Student: What is the target, and where does the binder sit?

Tutor: It is a GCN5-related N-acetyltransferase from Agrococcus jejuensis. An 84-residue helical minibinder lies against one of its helices and a nearby glycine-rich loop. All structures and binding changes here come from computation, not measurement.

Student: The target sequence is: MRSHPSPPDGTTDAADSRQPLVSRRAPPYPGCMSESPEVEIVDAAEQGRFELRVGGELVSFVDYADHDGRRAFPHTQTYPEFGGRGYGTQVVRAALDEAVAAGRSVVPSCPFVRAVVQQHPAEYGALVA

The starting binder is: NNRKKMKKMKKKLKKLKNTKDPKEWEQLQMDLFQFFLDMIEKYGDERLRKLLNKLVDVADADRKAFARIAEEFEDVLQEVMDEQ

This is the structural model for those sequences.
């Protein structure tokens, strides 16, 4: 067992929880526009965060911590080199979409996460206890 | 009290508009979001909610638009406070 003190120990017994939640890419077209970099969002459960990667590079993440049956989102970050491109919103929405699908209760302690919840109350309002 | 918090947040917005440090910009943005969300919860005003939604839309897309809309939020918040 490779346990470490920072895990969201869920109900899964041996799951690799770094599965991609979303993968988007635009194929290149000759003589036209440059292609969009491939975006991949994964639940990095060993690190307790959702990660957005572009071309394999970590660009943005939202930390989570599970306490008393609720999932807190205390911190988000988009690395400054990648700011201004909507990546922080994308990774936060992916984490909230997973919370909806899993029937979770959420504590949006990070102000940006809280703002995204308030922006989409029909989708996410029920998550907030 | 809210007048002291407003004065502090106006200073933070001024810093946000002038900073060249991306880490400082992000921290100031989070401080402003926290304040704006608390004010929406306190006053429940729809004008403030609409401005927050715009702030989210531009938060990681357009820094100049964020600063402009944050300034508008503070102006409308002052009006909301004066109506009390």
């Amino acid at each position: 067992m490779r346990s470490h003190p920072s895990p969201p120990d869920g109900t899964t017994d041996a799951a690799d929880s770094r599965q991609p939640l979303v993968s988007r890419r635009a194929p290149p077209y000759p003589g036209c526009m440059s292609e969009s970099p491939e975006v991949e969002i994964v639940d990095a459960a060993e690190q307790g965060r959702f990660e957005l990667r572009v071309g394999g590079e970590l660009v943005s993440f939202v930390d989570y911590a599970d306490h008393d049956g609720r999932r807190a989102f205390p911190h988000t970050q988009t690395y400054p080199e990648f700011g201004g491109r909507g990546y922080g919103t994308q990774v936060v929405r992916a984490a909230l979409d997973e919370a909806v699908a899993a029937g979770r209760s959420v504590v949006p302690s990070c102000p940006f996460v809280r703002a995204v919840v308030q922006q989409h109350p029909a989708e996410y309002g029920a998550l907030v206890a | 009290n809210n007048r002291k918090k407003m004065k502090k947040m106006k200073k933070k917005l001024k810093k946000l508009k002038n900073t060249k440090d991306p880490k400082e910009w992000e921290q100031l943005q989070m401080d402003l979001f926290q304040f704006f969300l608390d004010m929406i919860e306190k006053y429940g005003d729809e004008r403030l909610r609409k401005l927050l939604n715009k702030l989210v839309d531009v938060a990681d897309a357009d820094r100049k638009a964020f600063a402009r809309i944050a300034e508008e939020f503070e102006d409308v918040l002052q009006e909301v406070m004066d109506e009390q």

Each step modifies the baseline, the best design so far. Can D60K be regarded as beneficial for engaging the target?

Tutor: No, it is predicted to be highly detrimental. Binder D60, in a loop, hydrogen-bonds to the backbone of target G84 and G88 and rests on G86. The variant has no reliable placement. Backbone NH groups often cradle a carboxylate, so a long, positive lysine probably fits badly.

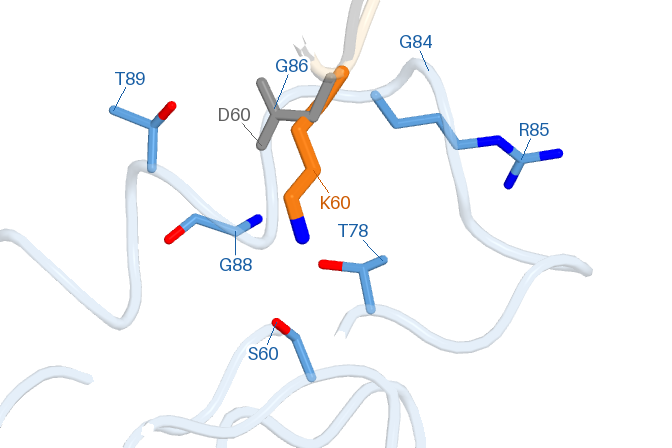
D60K overlaid on the baseline pose near target G84, G86 and G88, with the old side chain gray, the new one orange and target residues blue. Here and below, any dashes link polar atoms that lie close in one sampled model; some don't hold up in repeat predictions, and the text doesn't count them.

Student: Suppose L52P and N53D were present. Would this become a poorer binder?

Tutor: Yes, a far poorer one, by prediction. In the binder's third helix, L52 lies against target A115, and N53 hydrogen-bonds through backbone to target Q119. The pose becomes uncertain. Proline may disrupt the helix, but its effect cannot be separated from the new charge.

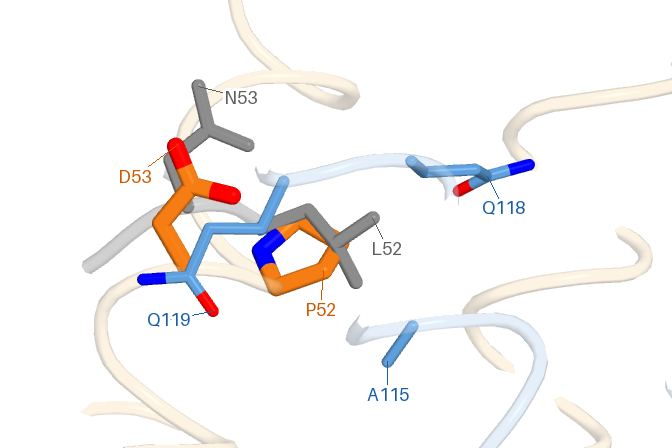
L52P and N53D near target A115, Q118 and Q119.

Student: So if I introduce P22D, does binding go down?

Tutor: No, predicted binding holds about steady. P22, in the binder's second helix, has no lasting target contact, and aspartate only grazes target P80. The baseline stays.

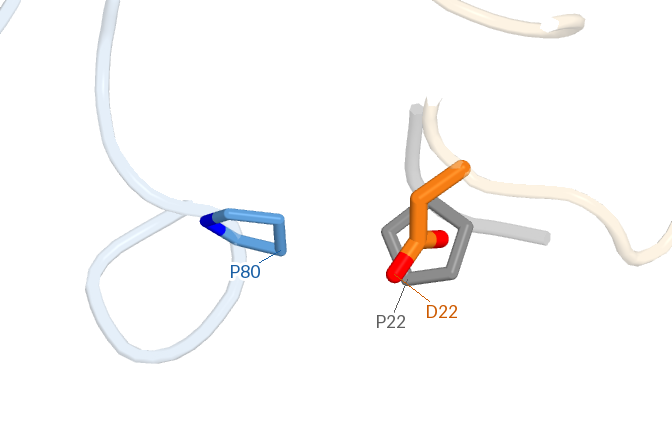
P22D beside target P80.

Student: Explain briefly how I40V with D57Y changes binding.

Tutor: The pair severely erodes predicted binding. Binder I40, in the second helix, has no regular target contact, while D57, in the third, hydrogen-bonds to target Q119. No dependable pose emerges. Replacing that small acceptor with a bulky ring is the likelier cause, though unproven.

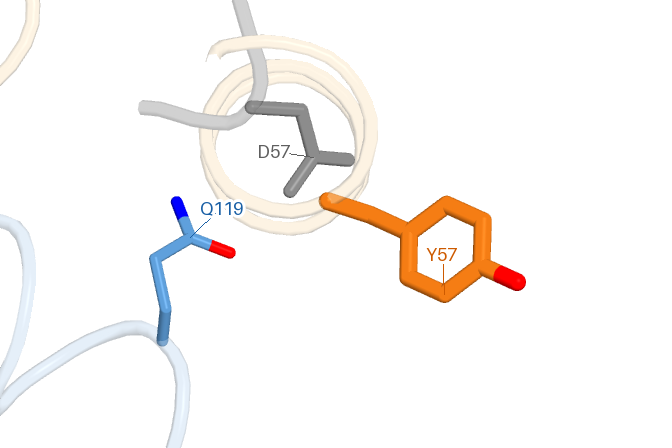
D57Y beside target Q119.

Student: Are M30V and Q34R beneficial together?

Tutor: No, the modelled effect is strongly detrimental. On the binder's second helix, M30 meets target F112 and Q34 meets target P111. The variant cannot be placed with confidence. Valine may fall short of the ring, or arginine may suit this nonpolar patch poorly.

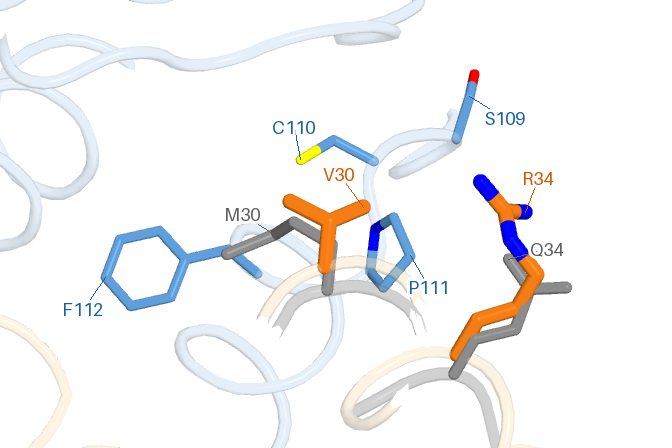
M30V and Q34R near target P111 and F112.

Student: With D57N alone, would the binder be poorer?

Tutor: Yes, it is expected to be much poorer. Asparagine is about the size of aspartate, yet the pose with its hydrogen bond to target Q119 is no longer reliably found. This suggests that the carboxylate itself matters, through its charge or its acceptor oxygens.

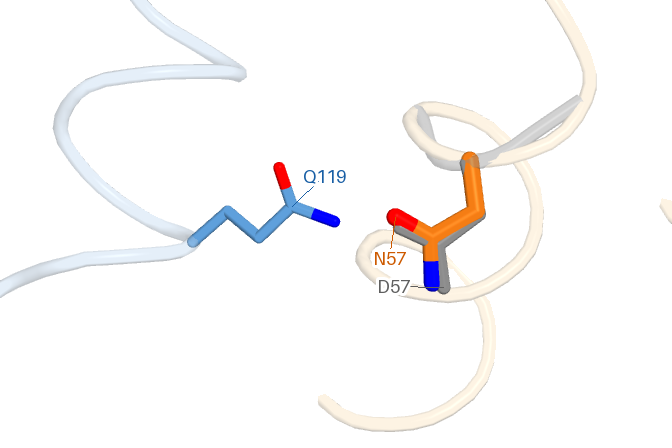
D57N overlaid on the baseline pose beside target Q119.

Student: If I introduce R49Q, does binding drop?

Tutor: No, predicted binding goes up. R49, in the binder's third helix, makes no consistent contact, whereas glutamine hydrogen-bonds to the backbone of target Q118. The shorter, neutral amide seems to fit there better. R49Q joins the baseline.

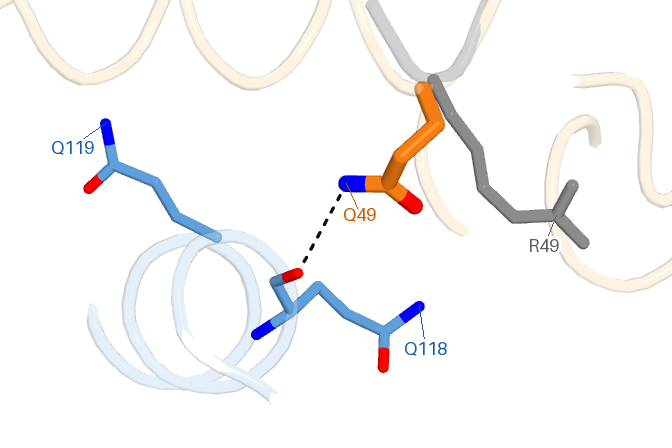
R49Q near target Q118 and Q119.

Student: How do E26Y and Q49R change binding?

Tutor: They erode it in the prediction. In the binder's second helix, E26 only brushes target H75 and T76, while tyrosine leans on H75 and hydrogen-bonds to it. But restoring arginine forfeits the bond to target Q118. That reversal may explain the decline, so tyrosine's own worth is unclear.

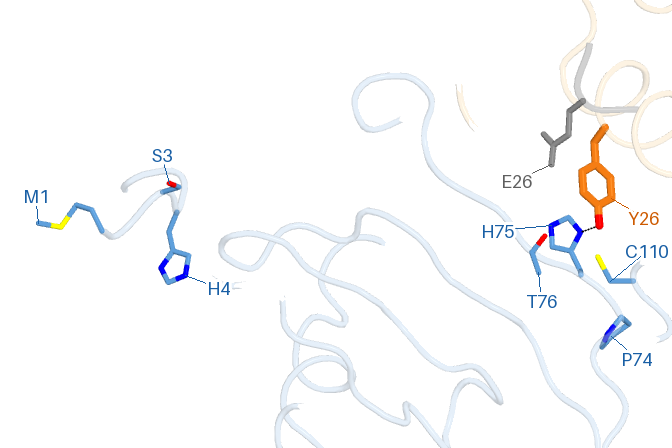
E26Y near target H75 and T76.

Student: Would you call D38S with D57A beneficial?

Tutor: No, it is computed to be very detrimental. Binder D38, in the second helix, loses its salt bridge to target R114, and position 57 loses its bond to target Q119. Binder F33, Q49 and N53 also give up contacts with target F112, Q118 and Q119, respectively. Given D57N, I suspect position 57, although both substitutions may contribute.

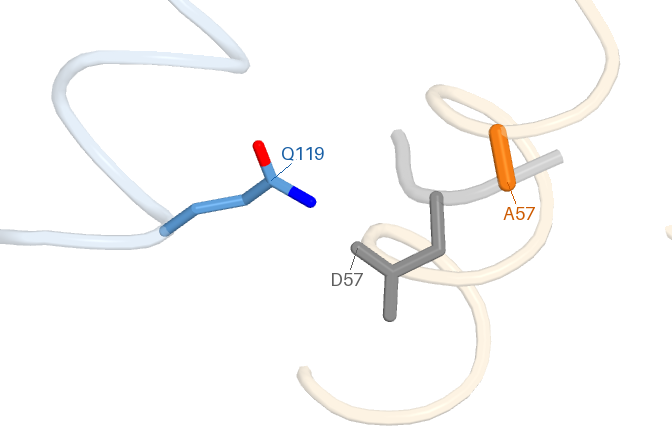
D57A beside target Q119.

Student: Suppose E26Q and K64E were present. Would the binder be poorer?

Tutor: No, a better one is predicted. Binder Q26 hydrogen-bonds to the backbone of target T78, in a strand; unlike glutamate, its amide can donate as well as accept. Position 64, in the binder's fourth helix, has no stable contact either way. Binder P22 now rests on target P80 and D60 adds a backbone bond to target G86, while binder A61 eases off target G84. Both substitutions enter the baseline and share the credit.

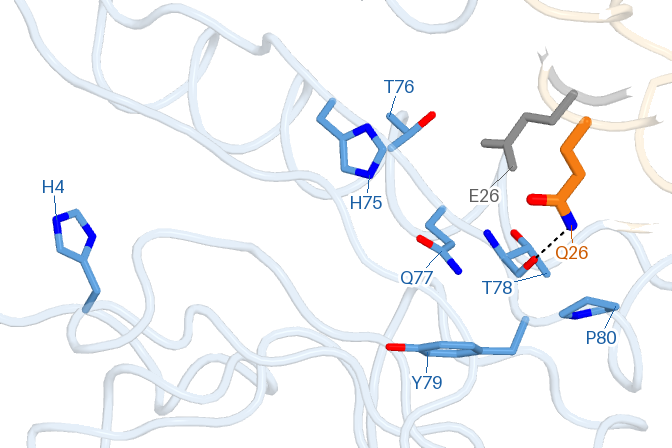
E26Q near target H75, T76 and T78.

Student: And if I introduce P22R and D57N, does binding go down?

Tutor: Yes, predicted binding drops sharply. Binder P22 and D57 contact target P80 and Q119 in the baseline, but this variant has no trustworthy pose. D57N did similar damage alone, so we learn little about arginine.

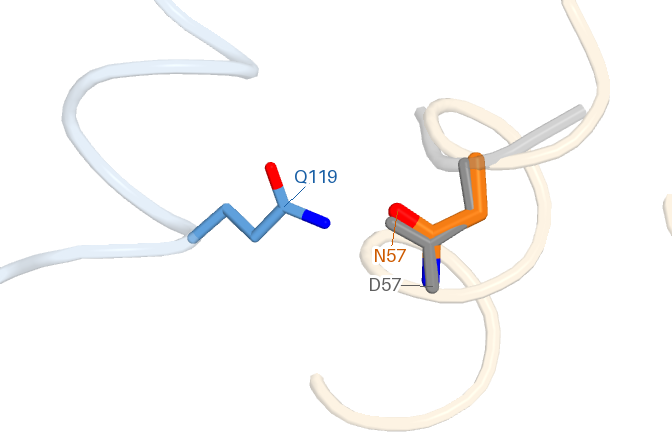
D57N overlaid on the baseline pose next to target Q119.

Student: What do D57Y and D60Y do?

Tutor: They greatly erode modelled binding. Binder Y57 leaves target Q119 and just skims G84. Binder Y60 abandons the glycine-rich loop, hydrogen-bonding to target T76 and lying against Q77, T78 and F112. Binder Q49 and L52 gain contact with target Q118, but binder N53 loses target Q119. The new contacts apparently cannot replace those of the aspartates.

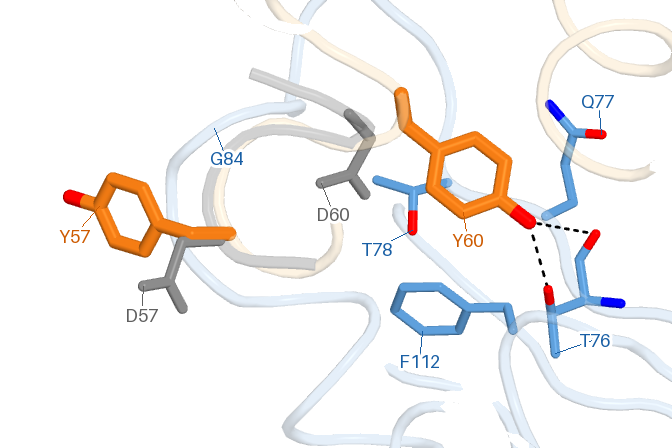
D60Y and D57Y near target T76, Q77, T78, G84 and F112, with the old binder overlaid on the new pose.

Student: Can D38E with A61M be considered beneficial?

Tutor: Yes, the predictions make it beneficial. In the binder's loop, A61 hardly reaches target G84 and R85, while the longer methionine settles against R85 and G86. Binder Q49 now bonds to the side chain of target Q118, and D60 rearranges its bond to target G84. Binder position 38 and E41 both lose their salt bridges to target R114, so these seem dispensable. Methionine's packing plausibly drives the gain, but it is not isolated. Both substitutions pass into the baseline.

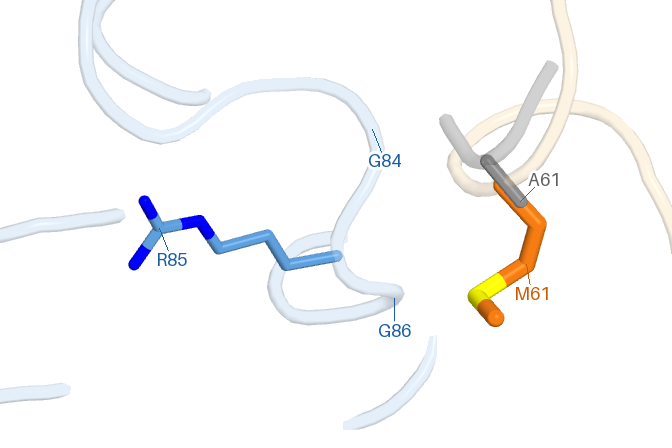
A61M near target G84, R85 and G86.

Student: Would V56M and A59F make it a poorer binder?

Tutor: Yes, far poorer in the prediction. In the binder's third helix, V56 fits against target A115, V116 and Q119, and A59 lightly touches target F112. Both larger replacements press on F112, while binder F33 loses target P111 and binder L52 loses target A115. The extra bulk may wedge the helices away.

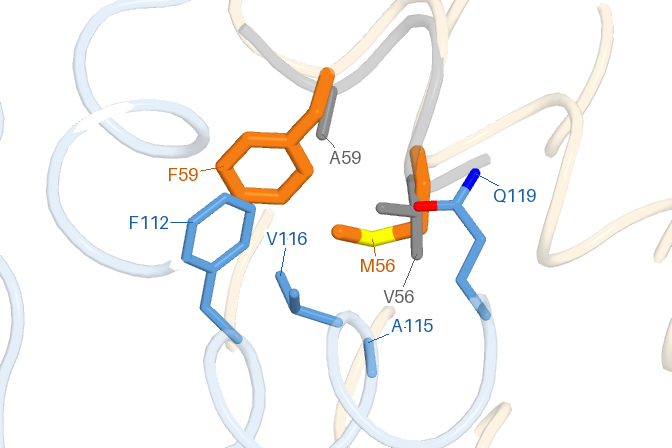
V56M and A59F near target F112, A115, V116 and Q119.

Student: So if I introduce Q49A and D57I, does binding fall?

Tutor: Yes, it is expected to fall steeply. Neither nonpolar side chain can supply the hydrogen bonds that binder Q49 and D57 make to target Q118 and Q119. The pose is too uncertain to show more, or to divide the blame.

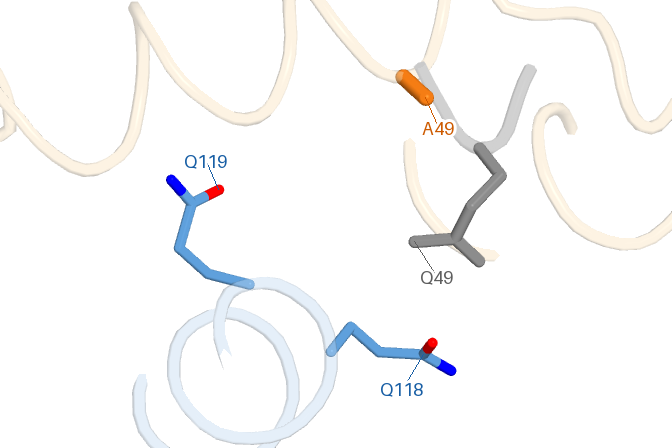
Q49A near target Q118 and Q119.

Student: Explain how Q49Y with A59G changes binding.

Tutor: It erodes predicted binding heavily. Binder Y49 lies on target Q118 and bonds to its backbone, while glycine gives up the faint touch on target F112. Binder M61 gains target G84, but binder V56 loses target V116, and D60 loses backbone bonds to target R85 and G86. Glycine might loosen the helix just before D60, or tyrosine might shift the binder.

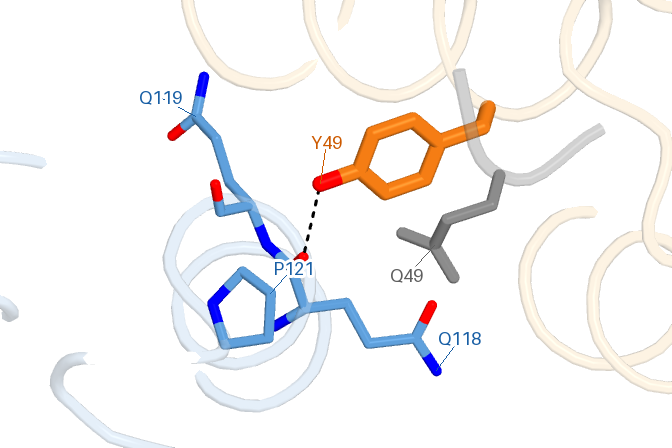
Q49Y near target Q118, Q119 and P121.

Student: Which design comes out best overall?

Tutor: The one carrying E26Q, D38E, R49Q, A61M and K64E. It is predicted to bind far better than the start, with a confidently modelled interface.

Its sequence is: NNRKKMKKMKKKLKKLKNTKDPKEWQQLQMDLFQFFLEMIEKYGDERLQKLLNKLVDVADMDREAFARIAEEFEDVLQEVMDEQ

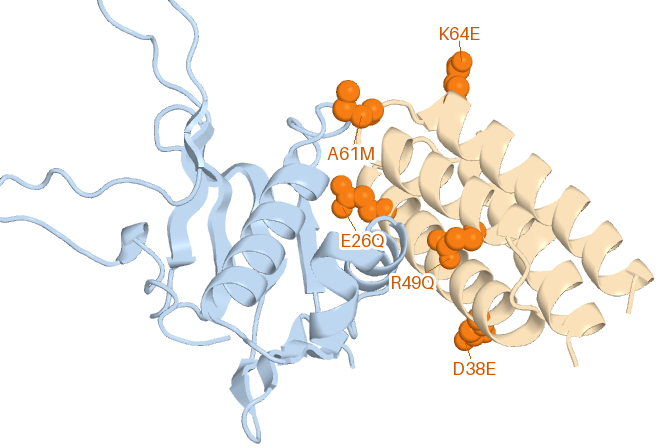
The final complex, with the target pale blue, the binder pale orange and side chains that differ from the start as orange spheres.

Student: What does this target want from a binder?

Tutor: The predictions favor aspartate at binder position 60, against the backbone of target G84 to G88, and at 57, facing target Q119. Between that loop and the binder's second helix, they favor keeping compact V56 and A59. Binder M30, F33, Q34, L37 and L52 cover the largely nonpolar patch of target P111, F112 and A115, with binder N53 against target Q119.

At the edges, they favor glutamine at binder 49 for target Q118 and, less certainly, glutamine at 26 for target T78 and methionine at 61 for target R85 and G86. Salt bridges to target R114 appear optional. They disfavor replacing D57 or D60 and, judging from paired substitutions, adding bulk at 56 and 59 or putting proline or glycine in the third helix.